# Shaping a minibinder against TsaE

A phenylalanine on a helix of the target, flanked by glutamates and a leucine, is the landmark of this binding site. The target is TsaE, a tRNA threonylcarbamoyladenosine biosynthesis protein from Pseudomonadota. All structures and binding outcomes here come from computational prediction, not experiment.

Target sequence: MKNQSLLFTCSLDTLQETQKWALVIAALLQKFDVLALKGNLGAGKTTFTRFLIQSLTSPQQEVPSPTFTLVQAYETQKGLLFHFDCYRLESPFEVLELGIEDAFTTGISLIEWPEKIDIFLPPNTLLLDFENTASRRLKIYGNLLWKERLTPLLTVKS

Starting binder: MEEELSLDEMTEEEILEEMIEEELKEEFRKLIVALHKEFKKFIKYVPDKKEKKRLRKEVIEIMDAMLEVYQEFIEELREFFRRR

The predicted pose of the binder on its target:
């Protein structure tokens, strides 16, 4: 993730914190945004993703893991959203058959295991790094445009 | 809340290196996309499903080899900048 800097670090130790930040990020999303979700199992990534997608669709929206289907699409309040899971990819080039280039020009993309397809990630990708070491933390990396989009939310006490 | 890491703290040489790497990444991506588009046109005319599967695997192997060469070149570029 070149040309990106650490913009923000927050805690995901509680379900409420995970939901809060999922809703904050969901509210910022615009068509054509690409979110890269990095992190191991148990770091809160699945719960965060479910909250985010449900906030843009409905609380009853089923959010199955796309680990085996590789991609799931949703009709959201902000247009089409494509949820990719790259874990099972043996080559980054398999993602071309999944239509990732079309997804980037059609709607919002959420990409799990983004390091599997680094050469395809646009420079304006927002990187969400889910850490589960001593605590569950979310580190958010992005370019200057993302910094500007996030700054109003970070200057308001939450 | 957290210290800012920004592009405006980078040296001119670091900015130049990142610009070069980003351009090379984009050109590599364009090459791969173009190859994939031509492959998709070709494979429509292959009637046998087993042969289609084999050809898809082969083109991916070619792209993987191209990626390896690209990555070796990028590492040489990074080493060049580290030596300066």

That landmark is Phe93, and the 84-residue binder faces it with two helices. Residues numbered above 84 are TsaE's; lower numbers are the binder's unless marked otherwise. Each round mutates the running best, initially the starting binder, and is compared with it.

## Round 1: E18Y/V33F/K37R/D64E

On helix 1, Glu18 grazes target Asn3, Val33 rests against Glu101, and Lys37 has no stable partner. On helix 2, Asp64 hydrogen-bonds to Ser91 and touches Phe93. What do four larger side chains do?

Prediction: The set is advantageous and becomes the running best. Phe33 reaches Leu96, Ile100 and Phe120 as well as Glu101, whose salt bridge passes from Arg29 to Arg37. Tyr18 lies against target Asn3, and Glu64 keeps the aspartate's contacts. Broader hydrophobic coverage probably helps, though no mutation is isolated.

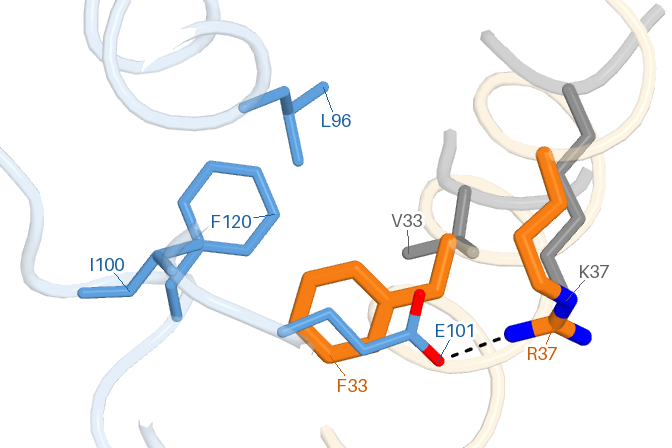
V33F and K37R beside target Leu96, Ile100, Glu101 and Phe120, with old side chains gray, new ones orange and target residues blue. Throughout, dashed lines are the polar contacts of just the one model drawn; the discussion ignores those that don't recur across predictions.

## Round 2: K25Q/M63A

Lys25 on helix 1 leans on Ile119 and hydrogen-bonds to the backbones of Asp118 and Leu121. Met63 on helix 2 touches Phe93 and Leu96. Can shorter residues substitute?

Prediction: The calculation strongly disfavors the pair. Gln25 only brushes the lysine's partners, and Ala63 misses Leu96. Lost backbone bonds and thinner packing could both contribute.

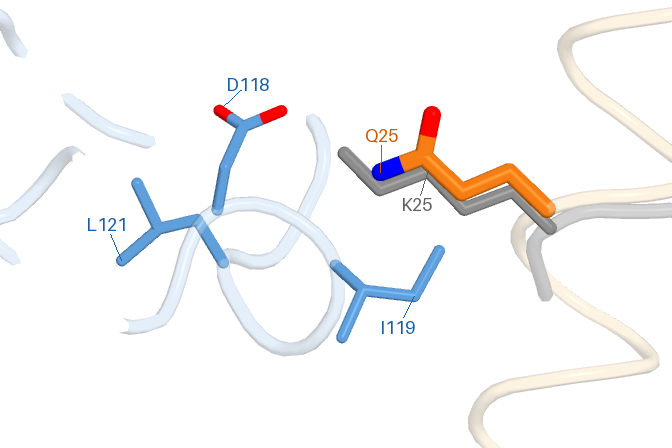
K25Q with target Asp118, Ile119 and Leu121.

## Round 3: Y18R/I60Y

Tyr18 contacts target Asn3, while Ile60 on helix 2 contacts Phe93. What follows from trading one tyrosine for another elsewhere?

Prediction: The exchange is tolerated, leaving the running best unchanged. Tyr60 retains Phe93 and hydrogen-bonds to Glu97, while Arg18 just skims target Lys2. Gains and losses may cancel, or both may be minor.

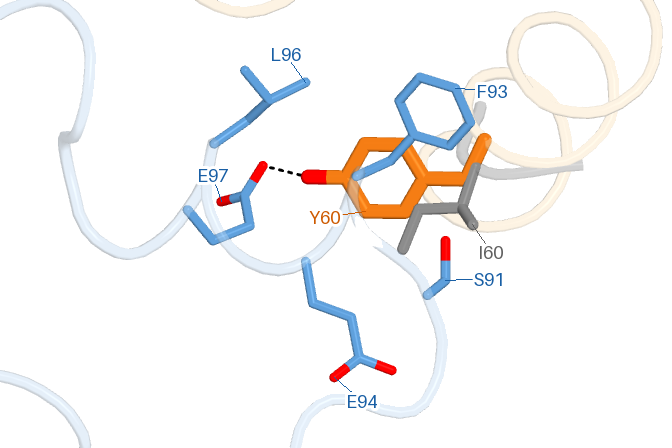
I60Y with target Ser91, Phe93, Glu94, Leu96 and Glu97.

## Round 4: F28R/R37K

Phe28 on helix 1 sits against Ile119, and Arg37 pairs with Glu101. How do arginine and lysine fare in their places?

Prediction: Together they are severely damaging. Arg28 scarcely meets Ile119, Lys37 finds no lasting partner, and Lys25 loses Asp118 and Ile119. A charge probably suits the hydrophobic surface poorly, and lysine lacks arginine's reach.

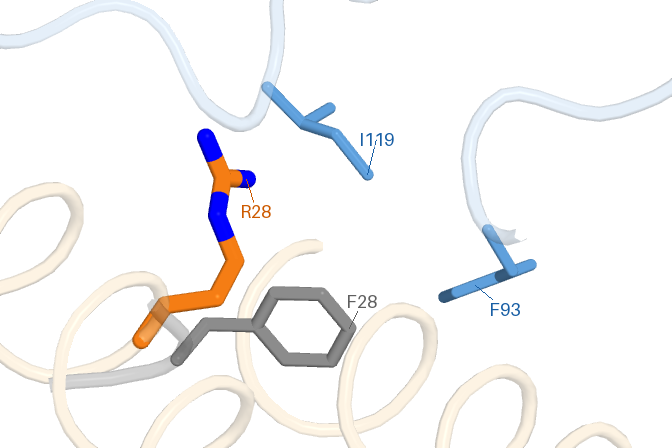
F28R with target Phe93 and Ile119.

## Round 5: L5Y/L67I

Leu5, in the opening loop, grazes target Gln4. Leu67 on helix 2 spans Phe93 and Ile119. Do these shapes matter?

Prediction: This variant is disfavored by the calculation. The binder shifts, Ile67 trades Phe93 for Pro92, and Ile32 loses Phe93 and Leu96. Tyr5 makes no lasting contact, so isoleucine's branching near the backbone is the likelier cause.

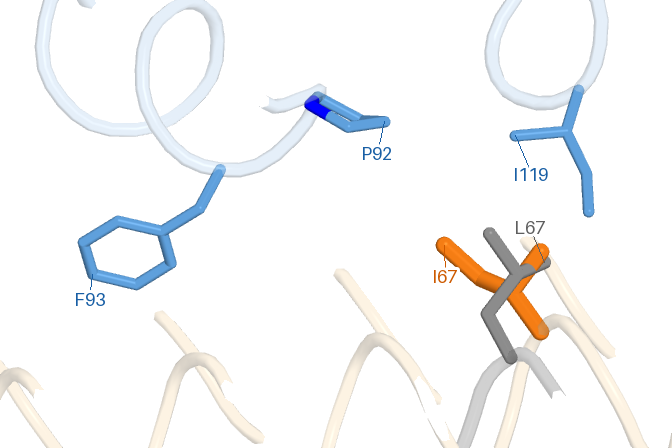
L67I with target Pro92, Phe93 and Ile119.

## Round 6: E2A/E21Q

The binder's loop residue Glu2 has no stable partner, whereas Glu21 on helix 1 forms a salt bridge with target Lys2. What happens without these charges?

Prediction: Their removal is tolerated but not kept. Neither replacement holds on to TsaE, suggesting the bridge is dispensable, although Arg78 also leaves the similarly charged target Lys2.

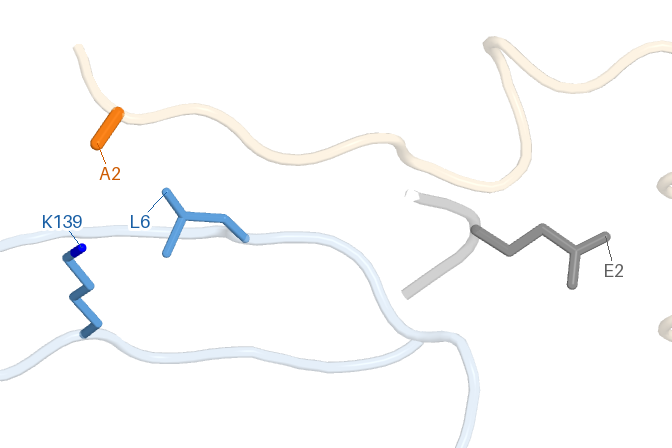
E2A, with the old binder laid onto the new pose and target Leu6 and Lys139 drawn.

## Round 7: M63F/L67F

Met63 touches Phe93 and Leu96; Leu67 touches Phe93 and Ile119. How does helix 2 respond to two aromatic rings?

Prediction: The calculation favors the pair, giving a new running best. Both rings keep their predecessors' partners, and Ile60 adds Glu94. Broad, rigid side chains plausibly fit more snugly around Phe93, but their separate contributions are unknown.

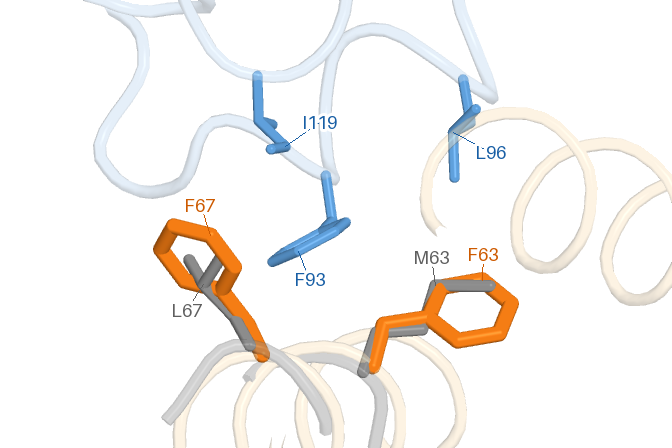
M63F and L67F with target Phe93, Leu96 and Ile119.

## Round 8: E64F/F67W

Glu64 hydrogen-bonds to Ser91 and touches Phe93, while Phe67 spans Phe93 and Ile119. What does more aromatic bulk bring?

Prediction: It is highly damaging. Both new rings touch Phe93, and Trp67 keeps Ile119, but the Ser91 bond disappears and Tyr70 loses Ile119. The missing bond, crowding by tryptophan, or both may be responsible.

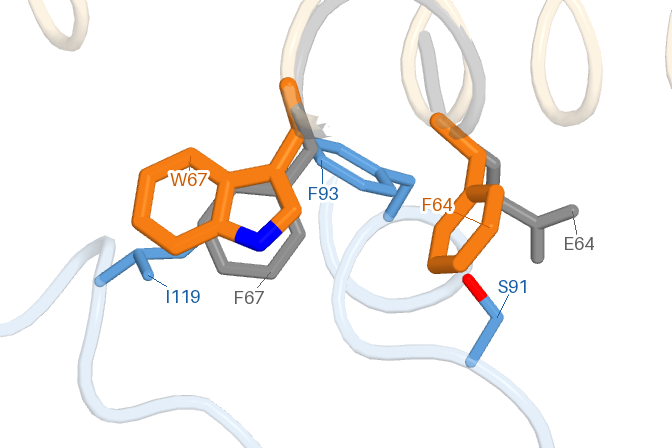
F67W and E64F with target Ser91, Phe93 and Ile119.

## Round 9: L7F/Y18F

Loop residue Leu7 has no regular partner. Tyr18 lies against target Lys2 and Asn3, hydrogen-bonding to the latter's backbone. Can phenylalanine serve at both positions?

Prediction: Both are tolerated, without displacing the running best. Phe18 keeps the packing without the bond, and Phe7 grazes target Asn3. The hydroxyl appears to matter little.

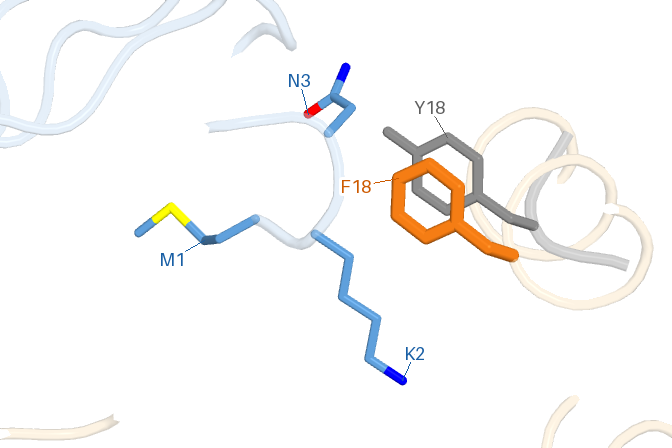
Y18F with target Met1, Lys2 and Asn3.

## Round 10: E17M/F28I

On helix 1, Glu17 makes no lasting contact, while Phe28 now touches both Phe93 and Ile119. How do nonaromatic hydrophobic residues compare?

Prediction: The calculation disfavors them. Ile28 keeps only Ile119, which Tyr70 loses, and Met17 stays unengaged. Position 28 seems to need a ring's size as well as hydrophobicity.

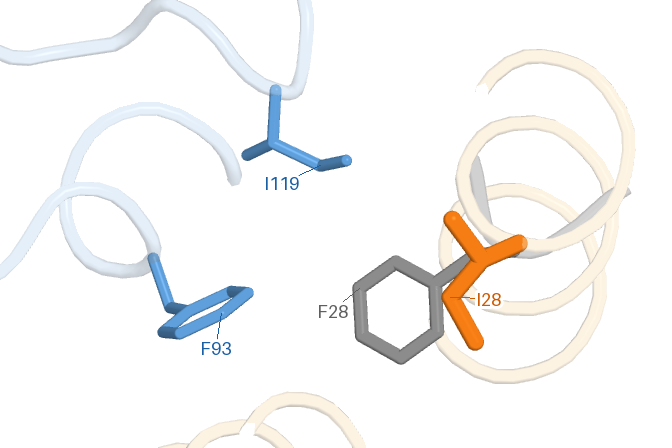
F28I with target Phe93 and Ile119.

## Round 11: E14I/Y18D

Glu14 on helix 1 has no stable partner, and Tyr18 contacts target Lys2 and Asn3. What if the charge moves to position 18?

Prediction: The move is tolerated, and the running best stands. Asp18 and Glu21 form salt bridges with target Lys2; Ile14 finds no partner. TsaE's N-terminal loop apparently accepts varied chemistry.

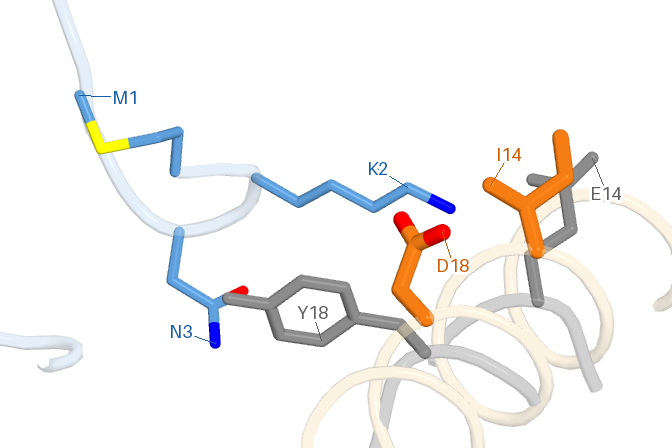
Y18D and E14I with target Met1, Lys2 and Asn3.

## Round 12: L7A/R56K

Leu7 is unengaged, while Arg56 on helix 2 lies along Glu97 in a salt bridge. Can alanine and lysine stand in?

Prediction: The calculation is indifferent, so neither is kept. Ala7 remains free, and Lys56 preserves the packing and bridge. Either positive residue seems adequate at 56.

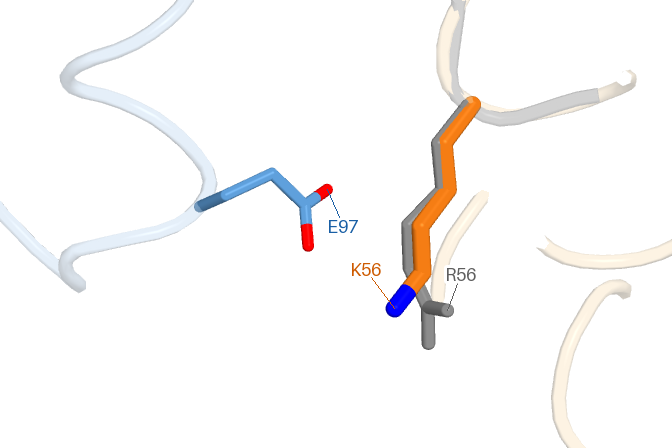
R56K with target Glu97.

## Round 13: R37E/R56M

Arg37 pairs with Glu101, and Arg56 with Glu97. What comes of reversing one charge and neutralizing the other?

Prediction: The combination is damaging. Glu37 puts a negative charge near Glu101, Met56 touches Glu97 without a bridge, and His36 loses its hydrogen bond to Glu97. This acidic edge likely prefers positive partners.

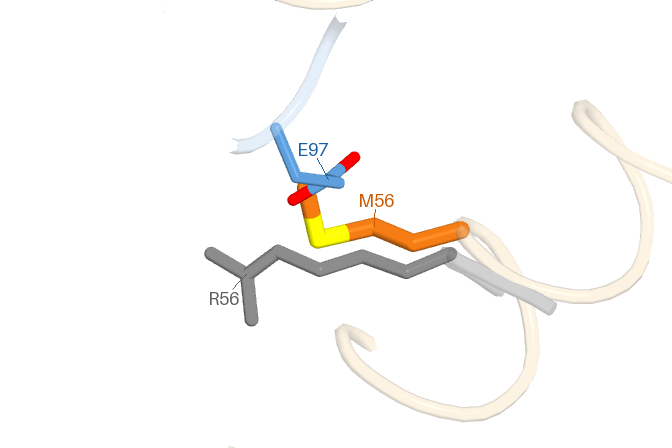
R56M with target Glu97.

## Round 14: E22D/H36N/R37F/Y70F

On helix 1, Glu22 is unengaged, His36 touches Leu96 and hydrogen-bonds to Glu97, and Arg37 pairs with Glu101. Tyr70 on helix 2 meets Ile119. What is the joint effect?

Prediction: The set is heavily disfavored by the calculation. Asp22 gains a hydrogen bond to target Asn3, but Asn36 keeps only Leu96, and Phe37 and Phe70 disengage. Lys25 loses Asp118 and Ile119, and Phe28 loses Phe93. These scattered losses probably add up, with no single culprit identifiable.

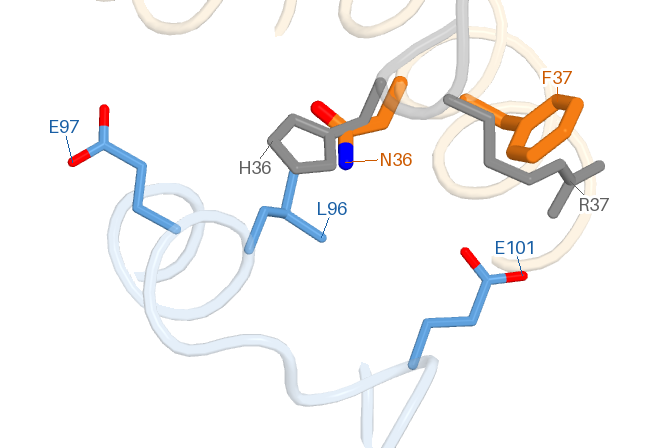
H36N and R37F with target Leu96, Glu97 and Glu101.

## Round 15: L5R/F33L

Leu5 now lacks a regular partner, while Phe33 covers Leu96, Ile100, Glu101 and Phe120. How do arginine and leucine compare?

Prediction: They are damaging. Leu33 misses Leu96 and Ile100, Ile32 also loses Leu96, and Arg5 only brushes target Lys2. Reduced hydrophobic coverage is the likelier explanation, consistent with round 1.

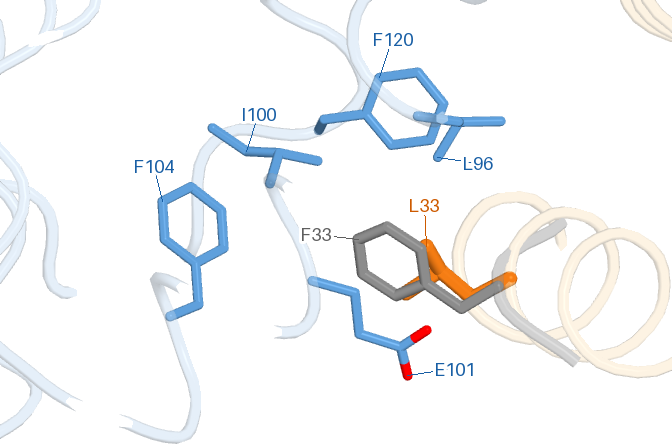
F33L with target Leu96, Ile100, Glu101, Phe104 and Phe120.

## Round 16: R29V/E64D

Arg29 on helix 1 rests on Phe120; Glu64 hydrogen-bonds to Ser91 and touches Phe93. What does shortening both do?

Prediction: The pair is advantageous and becomes the running best. Val29 meets both Ile119 and Phe120, while Asp64 keeps Ser91 but leaves Phe93. Lys25 exchanges its bonds with Asp118 for one to Leu121's backbone. Valine plausibly suits this nonpolar spot better, though its effect is not isolated.

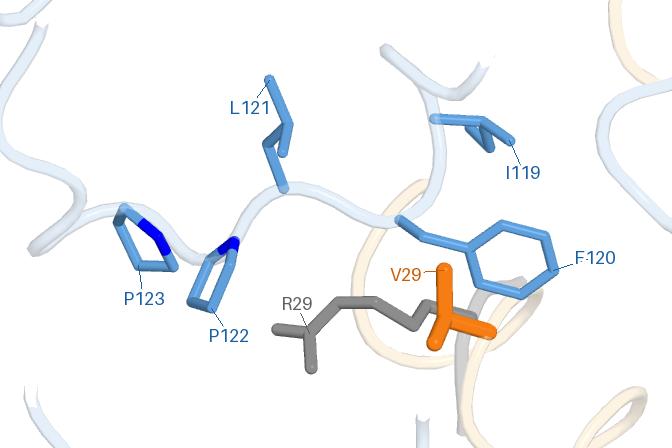
R29V with target Ile119, Phe120, Leu121, Pro122 and Pro123.

## The resulting design

Round 16 gives the overall best, carrying E18Y/R29V/V33F/K37R/M63F/L67F, with position 64 back to aspartate. The calculation favors it greatly over the start and models its interface confidently.

Final binder: MEEELSLDEMTEEEILEYMIEEELKEEFVKLIFALHREFKKFIKYVPDKKEKKRLRKEVIEIFDAMFEVYQEFIEELREFFRRR

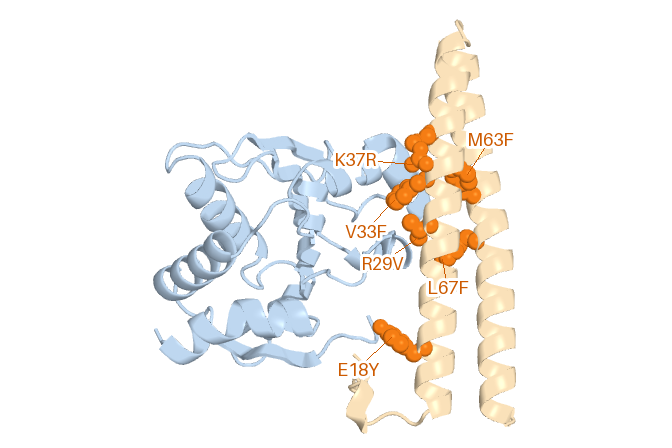
The whole final complex, with the target pale blue, the binder pale orange and side chains that differ from the start as orange spheres.

## What TsaE wants from a binder

The predictions favor hydrophobic coverage of target Phe93, Leu96, Ile119 and Phe120, using phenylalanines at binder positions 28, 33, 63 and 67, supported by Val29, Ile32, Ile60 and Tyr70. Around this core, they favor Lys25 bonding to the target backbone, aspartate or glutamate at 64 for Ser91, and Arg37 for Glu101. Target Glu97 is served by His36 and either arginine or lysine at 56. Positions 7 and 18 appear permissive.

Because mutations come in groups, the warnings are inferences. The predictions argue against shrinking the core side chains, placing a charge at 28, using isoleucine or tryptophan at 67, giving up the Ser91 hydrogen bond, or facing Glu101 with another acid.